# Fitting a minibinder to a DUF4304 domain-containing protein

A phenylalanine sits on a loop of our target, a DUF4304 domain-containing protein, offering its aromatic ring to a helical minibinder of 93 residues. All structures here are computed, and the verdicts on binding come from those models, not from measurement.

The target sequence: MRTSEFRKLIKKHLAPTLNEFGFIGTDHHFVKDTKNHVINAIVIQADKNGGSCVVDLGVHLDFLPNTIKEYIPSSKLTVYDCEFRTRLVNELKWFQKNVLRNKEREIWFRYGHTEEESKTVIQEMKDMILSQGTSYFSQFN

The starting binder: SEEERLKEALEFAKRLSKKHGHEEFVPELEEHVRDVHEKNPELSLKNLKFAVFAAFMRLIDAEEADDDDDDDDDELEEELEELIEGILERALQ

The predicted pose of the binder on its target:
């Protein structure tokens, strides 16, 4: 499945949930202004060849400039502009499939070639965002 | 008061640096915190401590060469959790 097609499924199946939790975004870049000088970011970075993505979480302090001394509006915030960053990982899936053949952790969500496979992966992403992601962001409340 | 929040944030910078064996970071962290506070005198103690923590992590990363051990990151995350819980209890009193 191509990145553009996957992003349409994100817009349809993930974005409504994130919007309900106060994030503004449509398909790969979501930002929530907590109104306490803390801005939460969720960025879905797709493989250039399609078929997989990563989910990056960022926390930005709105009173600080970025690394190039510029104050970035929330709508243009990247994960690299965030003072605190983490990546959601799917290590268990790799461990079960590879039996430690690959010594590096799997950090990619593989959404495959079919809409059905991609919807399943979006549900996994949603579950991890709502569990690990919520836990991460709650540290900054 | 604004001055009390600044004092506590400066003290936090010293404690954080000493605990992790990086007292050489203190002058830079203090300069950073004073600058942030001067430009934003209304910031809460919690926000000032987040600014300290963010700068501390950047200084740690800058010293990072071939050391790719995630244990340090895990320890800092645990301290952030403890910090937040403590701040919430004090700030709500």
């Amino acid at each position: 499945m191509r990145t553009s097609e996957f992003r349409k499924l994100i817009k349809k199946h993930l974005a409504p949930t994130l919007n309900e939790f106060g994030f503004i975004g449509t398909d790969h870049h979501f930002v929530k202004d907590t109104k306490n000088h803390v801005i939460n970011a969720i960025v879905i970075q797709a493989d250039k060849n399609g078929g997989s993505c990563v989910v990056d979480l960022g926390v930005h302090l709105d009173f600080l400039p970025n690394t190039i001394k510029e104050y970035i509006p929330s709508s243009k915030l990247t994960v690299y502009d965030c003072e605190f960053r983490t990546r959601l990982v799917n290590e268990l899936k790799w461990f079960q499939k590879n039996v430690l053949r690959n010594k590096e952790r799997e950090i990619w969500f593989r959404y495959g070639h079919t809409e059905e496979e991609s919807k399943t992966v979006i549900q996994e992403m949603k579950d991890m965002i709502l569990s690990q992601g919520t836990s991460y962001f709650s540290q900054f409340n | 008061s604004e001055e009390e929040r600044l004092k506590e944030a400066l003290e936090f910078a010293k404690r954080l640096s000493k605990k992790h064996g990086h007292e050489e970071f203190v002058p830079e962290l203090e300069e950073h915190v004073r600058d942030v506070h001067e430009k934003n005198p209304e910031l809460s103690l919690k926000n000032l401590k987040f600014a300290v923590f963010a700068a501390f992590m950047r200084l740690i990363d800058a010293e990072e060469a071939d050391d790719d051990d995630d244990d340090d990151d895990d320890e800092l995350e645990e301290e952030l959790e403890e910090l937040i819980e403590g701040i919430l209890e004090r700030a709500l009193q």

That ring is target F63, surrounded by binder V36 from helix 2, L43 from a loop, and N47 and A51 from helix 3. The rest of helix 3 meets target L61, E83 and F84, on strands, as well as F140 and N141. Binder helix 4 reaches target Q139.

## Around target H37 and F63

Would N40V, N47F and E81L together mature affinity? No, predicted affinity stays flat. Binder V40 only grazes target F63, F47 adds target H37 and V38, and L81 finds target F95. But the binder shifts, parting its F50 from target L61 and its A51 from F63. Gains and losses may cancel, and we keep the starting design.

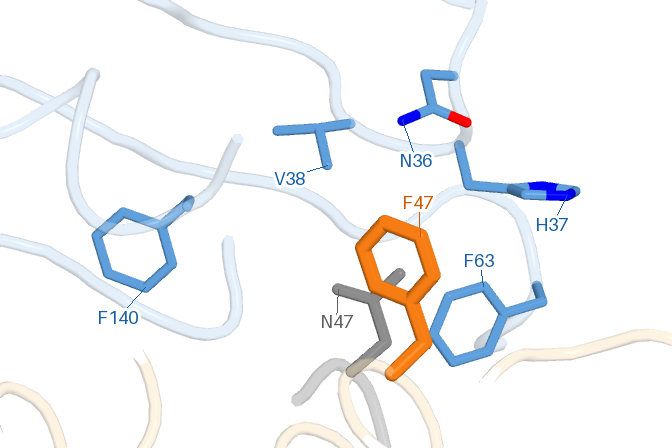
N47F near target N36, H37, V38, F63 and F140, with the old binder laid onto the new pose, the old side chain gray, the new one orange and target residues blue. Here and below, any dashes link polar atoms that lie close in one sampled model; some don't hold up in repeat predictions, and the text doesn't count them.

What should we expect of L43Q, N47V and M57K? Probably much weaker binding. Binder L43 and N47 normally lie against target F63, and M57 against target F84, but this variant cannot be placed reliably. Making two oily contacts polar may be the trouble, though we cannot separate the substitutions.

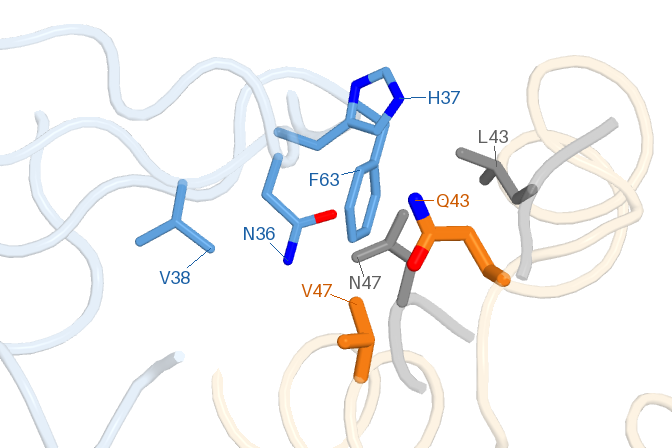
N47V and L43Q with target N36, H37, V38 and F63.

Is binding lower or higher after L43F alone? Far lower, by prediction. The leucine nestles against target H37 and F63, whereas phenylalanine leaves us no trustworthy pose. Both are hydrophobic, so size or shape probably matters here.

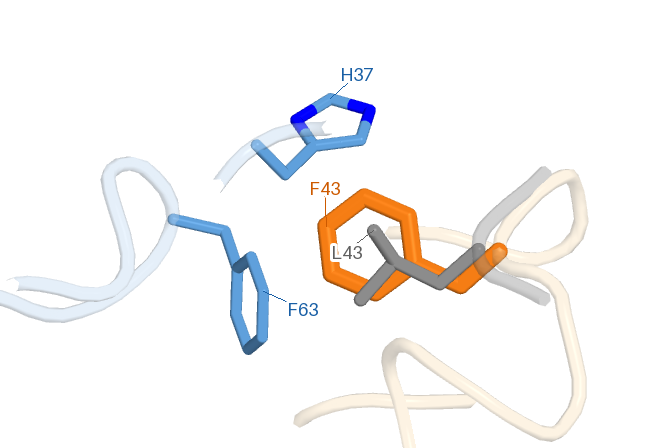
L43F beside target H37 and F63, with the variant laid onto the earlier design's pose.

Do L43I, E81M and L88M improve affinity? No, modelled affinity holds level. Isoleucine, the same size as leucine, keeps the contacts with target H37 and F63. On binder helix 4, M81 settles against target Q139, while position 88 loses its faint touch on target N141. The starting design stays.

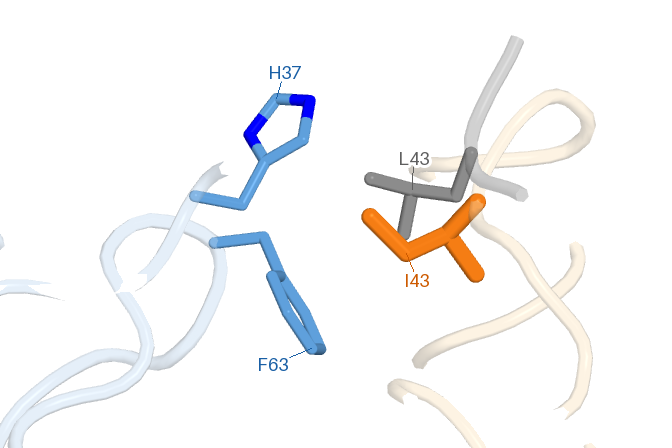
L43I beside target H37 and F63.

## Helix 3 and its neighbours

What might F53Q do to binding? Probably strengthen it, and this becomes the best design so far. The glutamine on helix 3 rests on target F84, as the phenylalanine does before it. The pose adjusts, bringing binder L88 onto target F140 and binder L92 onto target Q139, which binder I84 leaves. Perhaps shedding the bulky ring lets the helices settle better.

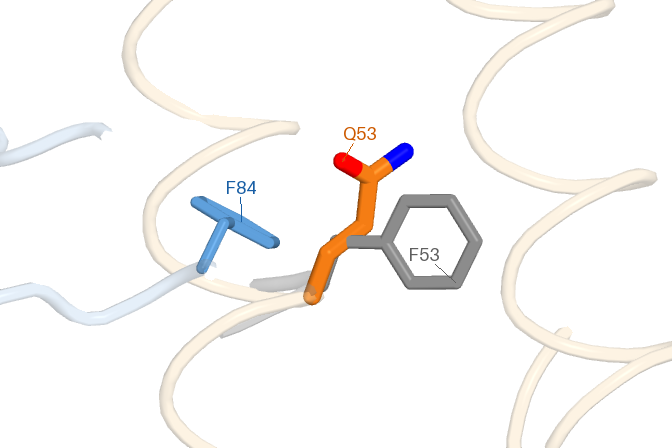
F53Q beside target F84.

Does binding fall or rise when we add N40H, L43I and L80V? Neither; the prediction is essentially unchanged. In the binder's loop, H40 turns a glancing contact with target F63 into packing and a hydrogen bond to its backbone. I43 again stands in for leucine, and V80 makes no lasting contact. The added bonding brings no evident benefit, and we carry none of these forward.

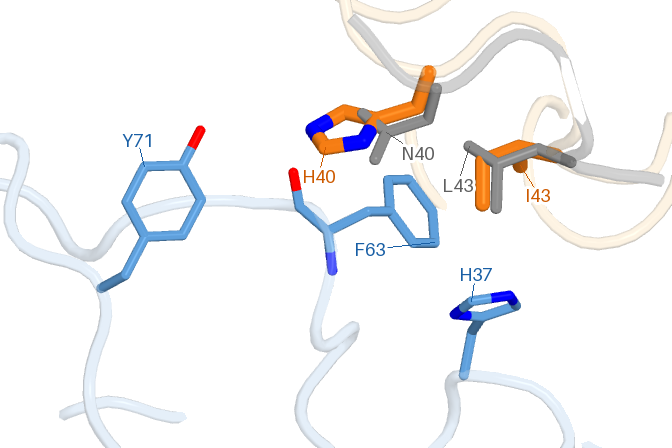
L43I and N40H with target H37, F63 and Y71.

Would K46Y, Q53D and L88M count as affinity maturation? No, they erode predicted affinity severely. Binder Y46 keeps the hydrogen bond to the backbone of target N141, and D53 still meets target F84, but M88 loses leucine's hold on target Q139 and F140. That loss could be costly, as could a carboxylate against an aromatic ring.

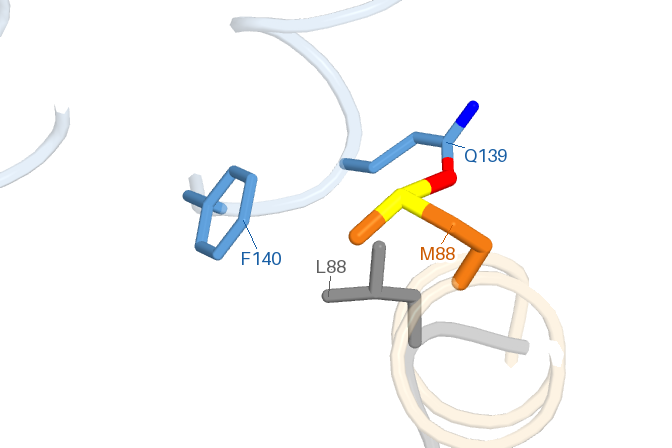
L88M with target Q139 and F140.

What do you expect from N47Q? Probably weaker binding. The longer amide stays on target F63 and hydrogen-bonds to the backbone of target N36. Yet binder A51 slips off F63, and binder L88 off target Q139 and F140. The extra length seems to buy a bond at the price of packing elsewhere.

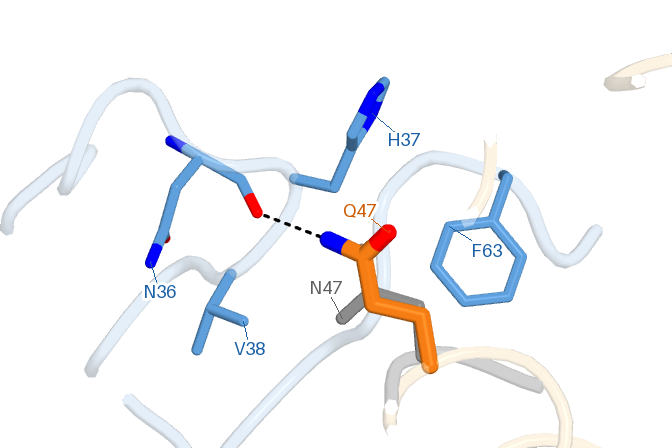
N47Q among target N36, H37, V38 and F63.

Is binding lower or higher with F50L, D74E and I84L? Higher, in the model, and all three join Q53 in the best design so far. Binder L50 keeps target L61 but gives up F140, while E74 and L84 on helix 4 make no steady contact. Binder K46 gains packing against target N141, and N47 against target H37, although M57 leaves target F84. A smaller residue at 50 may reseat helix 3, but no step isolates it.

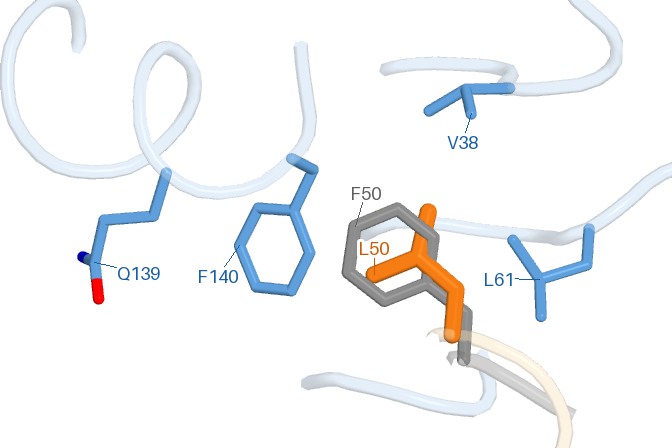
F50L with target V38, L61, Q139 and F140.

## Helix 4 and the central contacts

Do L43A, E81D and L83I mature affinity? No, computed affinity erodes, and the binder takes a different pose. A43 loses target H37 and F63, and D81 lacks the salt bridge that binder E81 by now makes with target R105. Binder position 83 has no stable contact either way. Shortening the loop's leucine is a plausible cause.

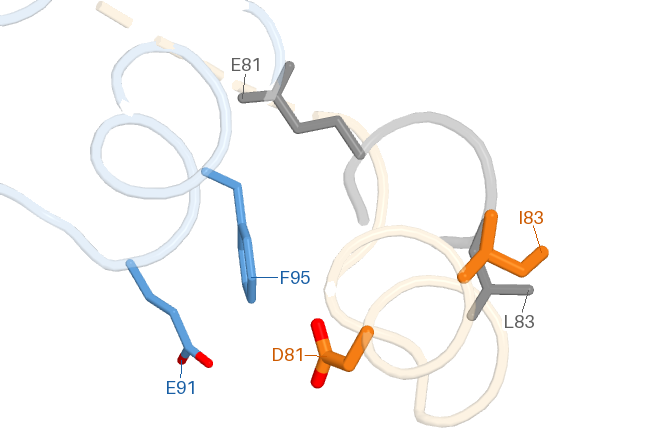
E81D and L83I with target E91 and F95, the old binder laid onto the new pose.

What, if anything, should L83I do to binding by itself? Probably nothing, so we keep the leucine. Neither side chain engages the target steadily, which suggests that the previous loss involves L43A, E81D or both.

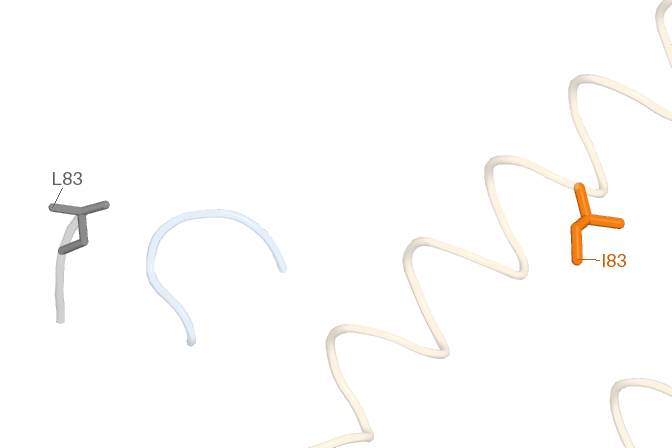
L83I, with the old binder laid onto the new pose and no target residue near enough to draw.

Does binding go down or up with A51F? Down, as predicted. The alanine sits against target F63; the new ring touches both F63 and L64, and binder M57 returns to target F84. These added contacts do not explain the loss, though the bulk may push helix 3 into a poorer position.

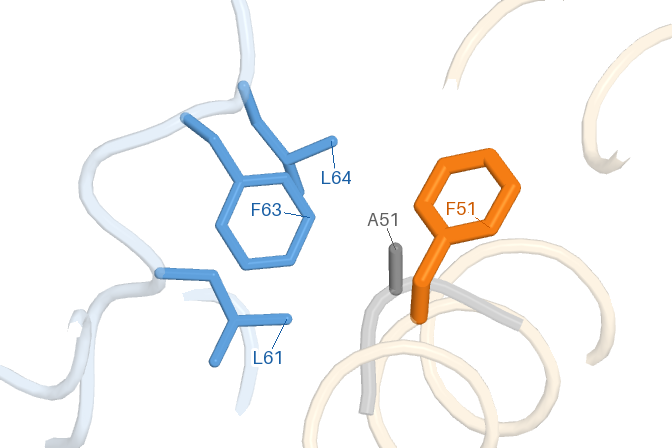
A51F with target L61, F63 and L64.

Is Q53L an affinity-maturing substitution? No, expected affinity is flat, and Q53 stays. Leucine also leans on target F84, now joined by binder L84, while binder E81 hydrogen-bonds to target T86. The earlier gain at 53 therefore seems to owe more to losing the ring than to gaining polarity.

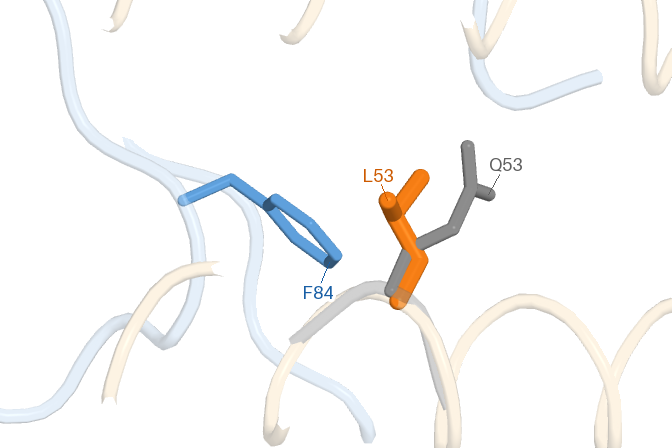
Q53L beside target F84.

What would Q53L do to binding alongside L76E and E81D? Probably nothing, and we keep none of them. Binder L53 stays on target F84, position 76 remains without a regular partner, and D81 trades the salt bridge with target R105 for a hydrogen bond to target T86. The bridge looks replaceable, which casts more suspicion on L43A in the earlier step.

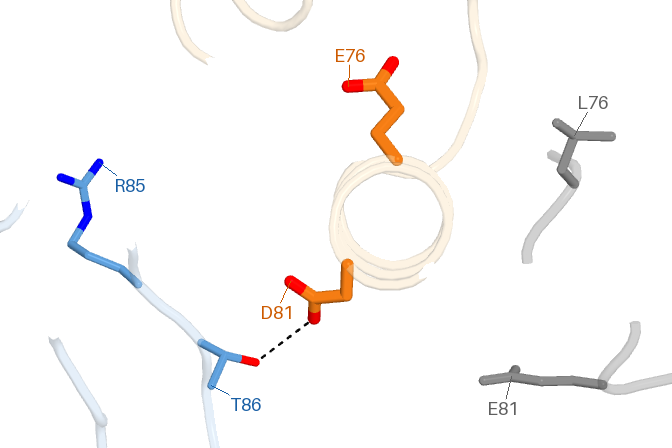
E81D and L76E with target R85 and T86, the old binder laid onto the new pose.

## The surface around target L61 and F63

Is binding lower or higher after N47S, E78Y and E85G? Lower, by computation. The short serine keeps target F63 but loses H37. On helix 4, Y78 picks up target V89, and G85 merely brushes target Q139. Either the lost contact or glycine's tendency to loosen a helix could be responsible.

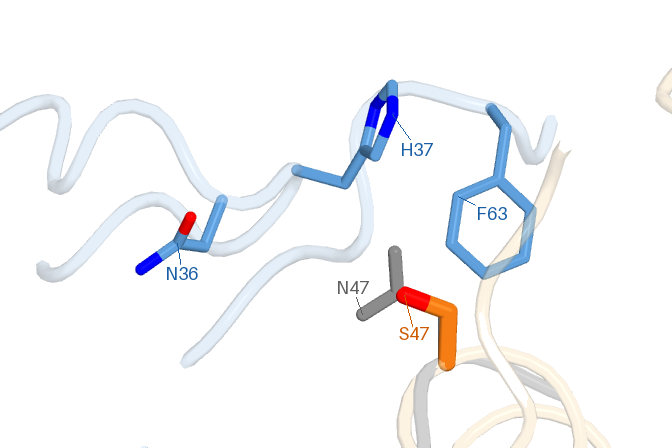
N47S with target N36, H37 and F63.

Would V36M, L43N and E78A mature affinity? No, predicted affinity drops sharply. Binder positions 36 and 43 both let go of target F63, position 43 also loses target H37, and the binder sits differently. Position 78 has no firm contact before or after. Dismantling the hydrophobic cover of F63 is the likely cost.

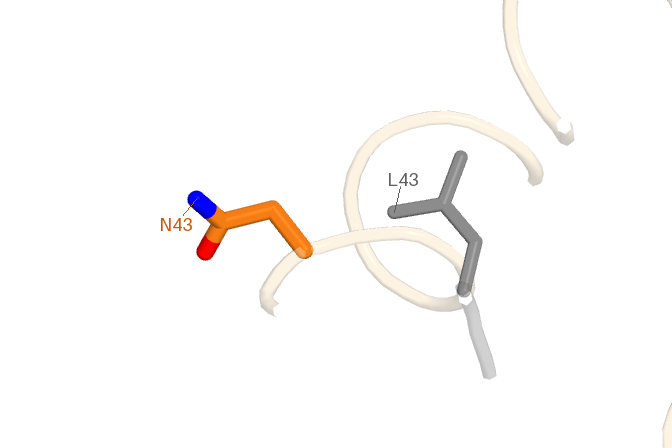
L43N, with the old binder laid onto the new pose and no target residue within drawing range.

How should N47Q, A51I and A54W affect binding? Probably weaken it greatly. The original residues cover target H37, F63, E83 and F84, and with all three enlarged, no dependable pose emerges. Crowding along helix 3 is a reasonable guess, but we have no new contacts to check it against.

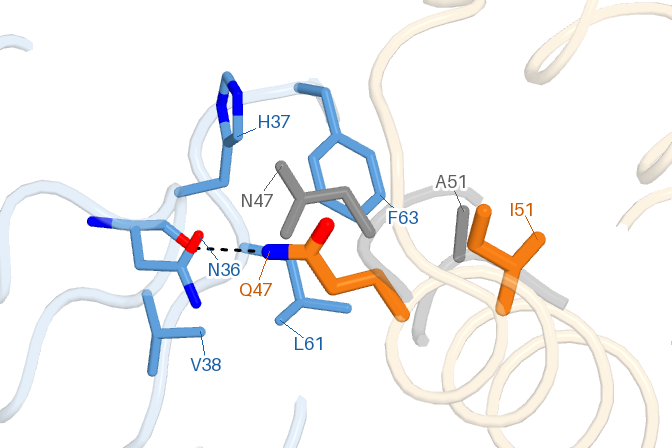
N47Q and A51I with target N36, H37, V38, L61 and F63.

Does binding fall or rise with L50K, Q53E and E81Q? It falls a long way in the model. Binder K50 keeps target L61, adds V38 and F140, and bonds to the F140 backbone. E53 stays on target F84, while Q81 loses the bridge to target R105. Placing charges against nonpolar surfaces may cost more than the new contacts return.

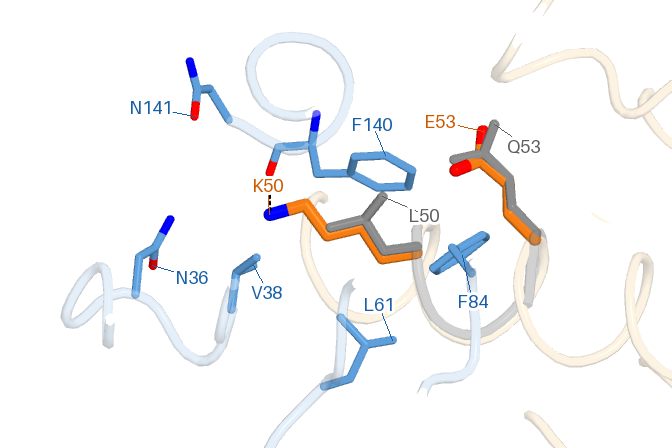
L50K and Q53E with target N36, V38, L61, F84, F140 and N141.

## The whole interface

The best design overall carries F53Q, F50L, D74E and I84L. It is predicted to bind far better than the start, with a confidently modelled interface.

Its sequence: SEEERLKEALEFAKRLSKKHGHEEFVPELEEHVRDVHEKNPELSLKNLKLAVQAAFMRLIDAEEADDDDDDDDEELEEELEELLEGILERALQ

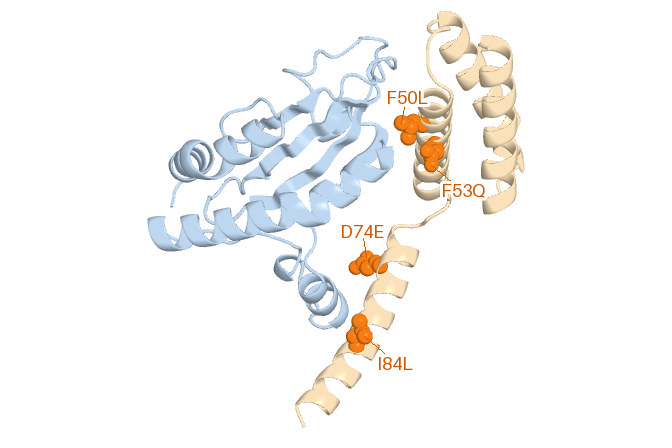
The whole final complex, with the target pale blue, the binder pale orange and the side chains that differ from the start as orange spheres.

So what does this target want? Around target F63 and H37, the predictions favor a close fit from binder V36, a leucine or isoleucine at 43, asparagine at 47 and a small alanine at 51. Along helix 3, they favor leucine at 50 against target L61, though that gain comes with other substitutions, and an uncharged, medium-sized glutamine or leucine at 53 against target F84. The best design also keeps binder A54 against target E83 and F84, and binder K46 bonded to the backbone of target N141. The salt bridge from binder E81 appears optional.

The predictions argue against phenylalanine at binder positions 43 or 51 and glutamine at 47. With less certainty, since the substitutions come in groups, they also discourage small or polar residues at 43, charges at 50 or 53, and bulk at 54. On this surface, they favor well-sized side chains over simply adding contacts.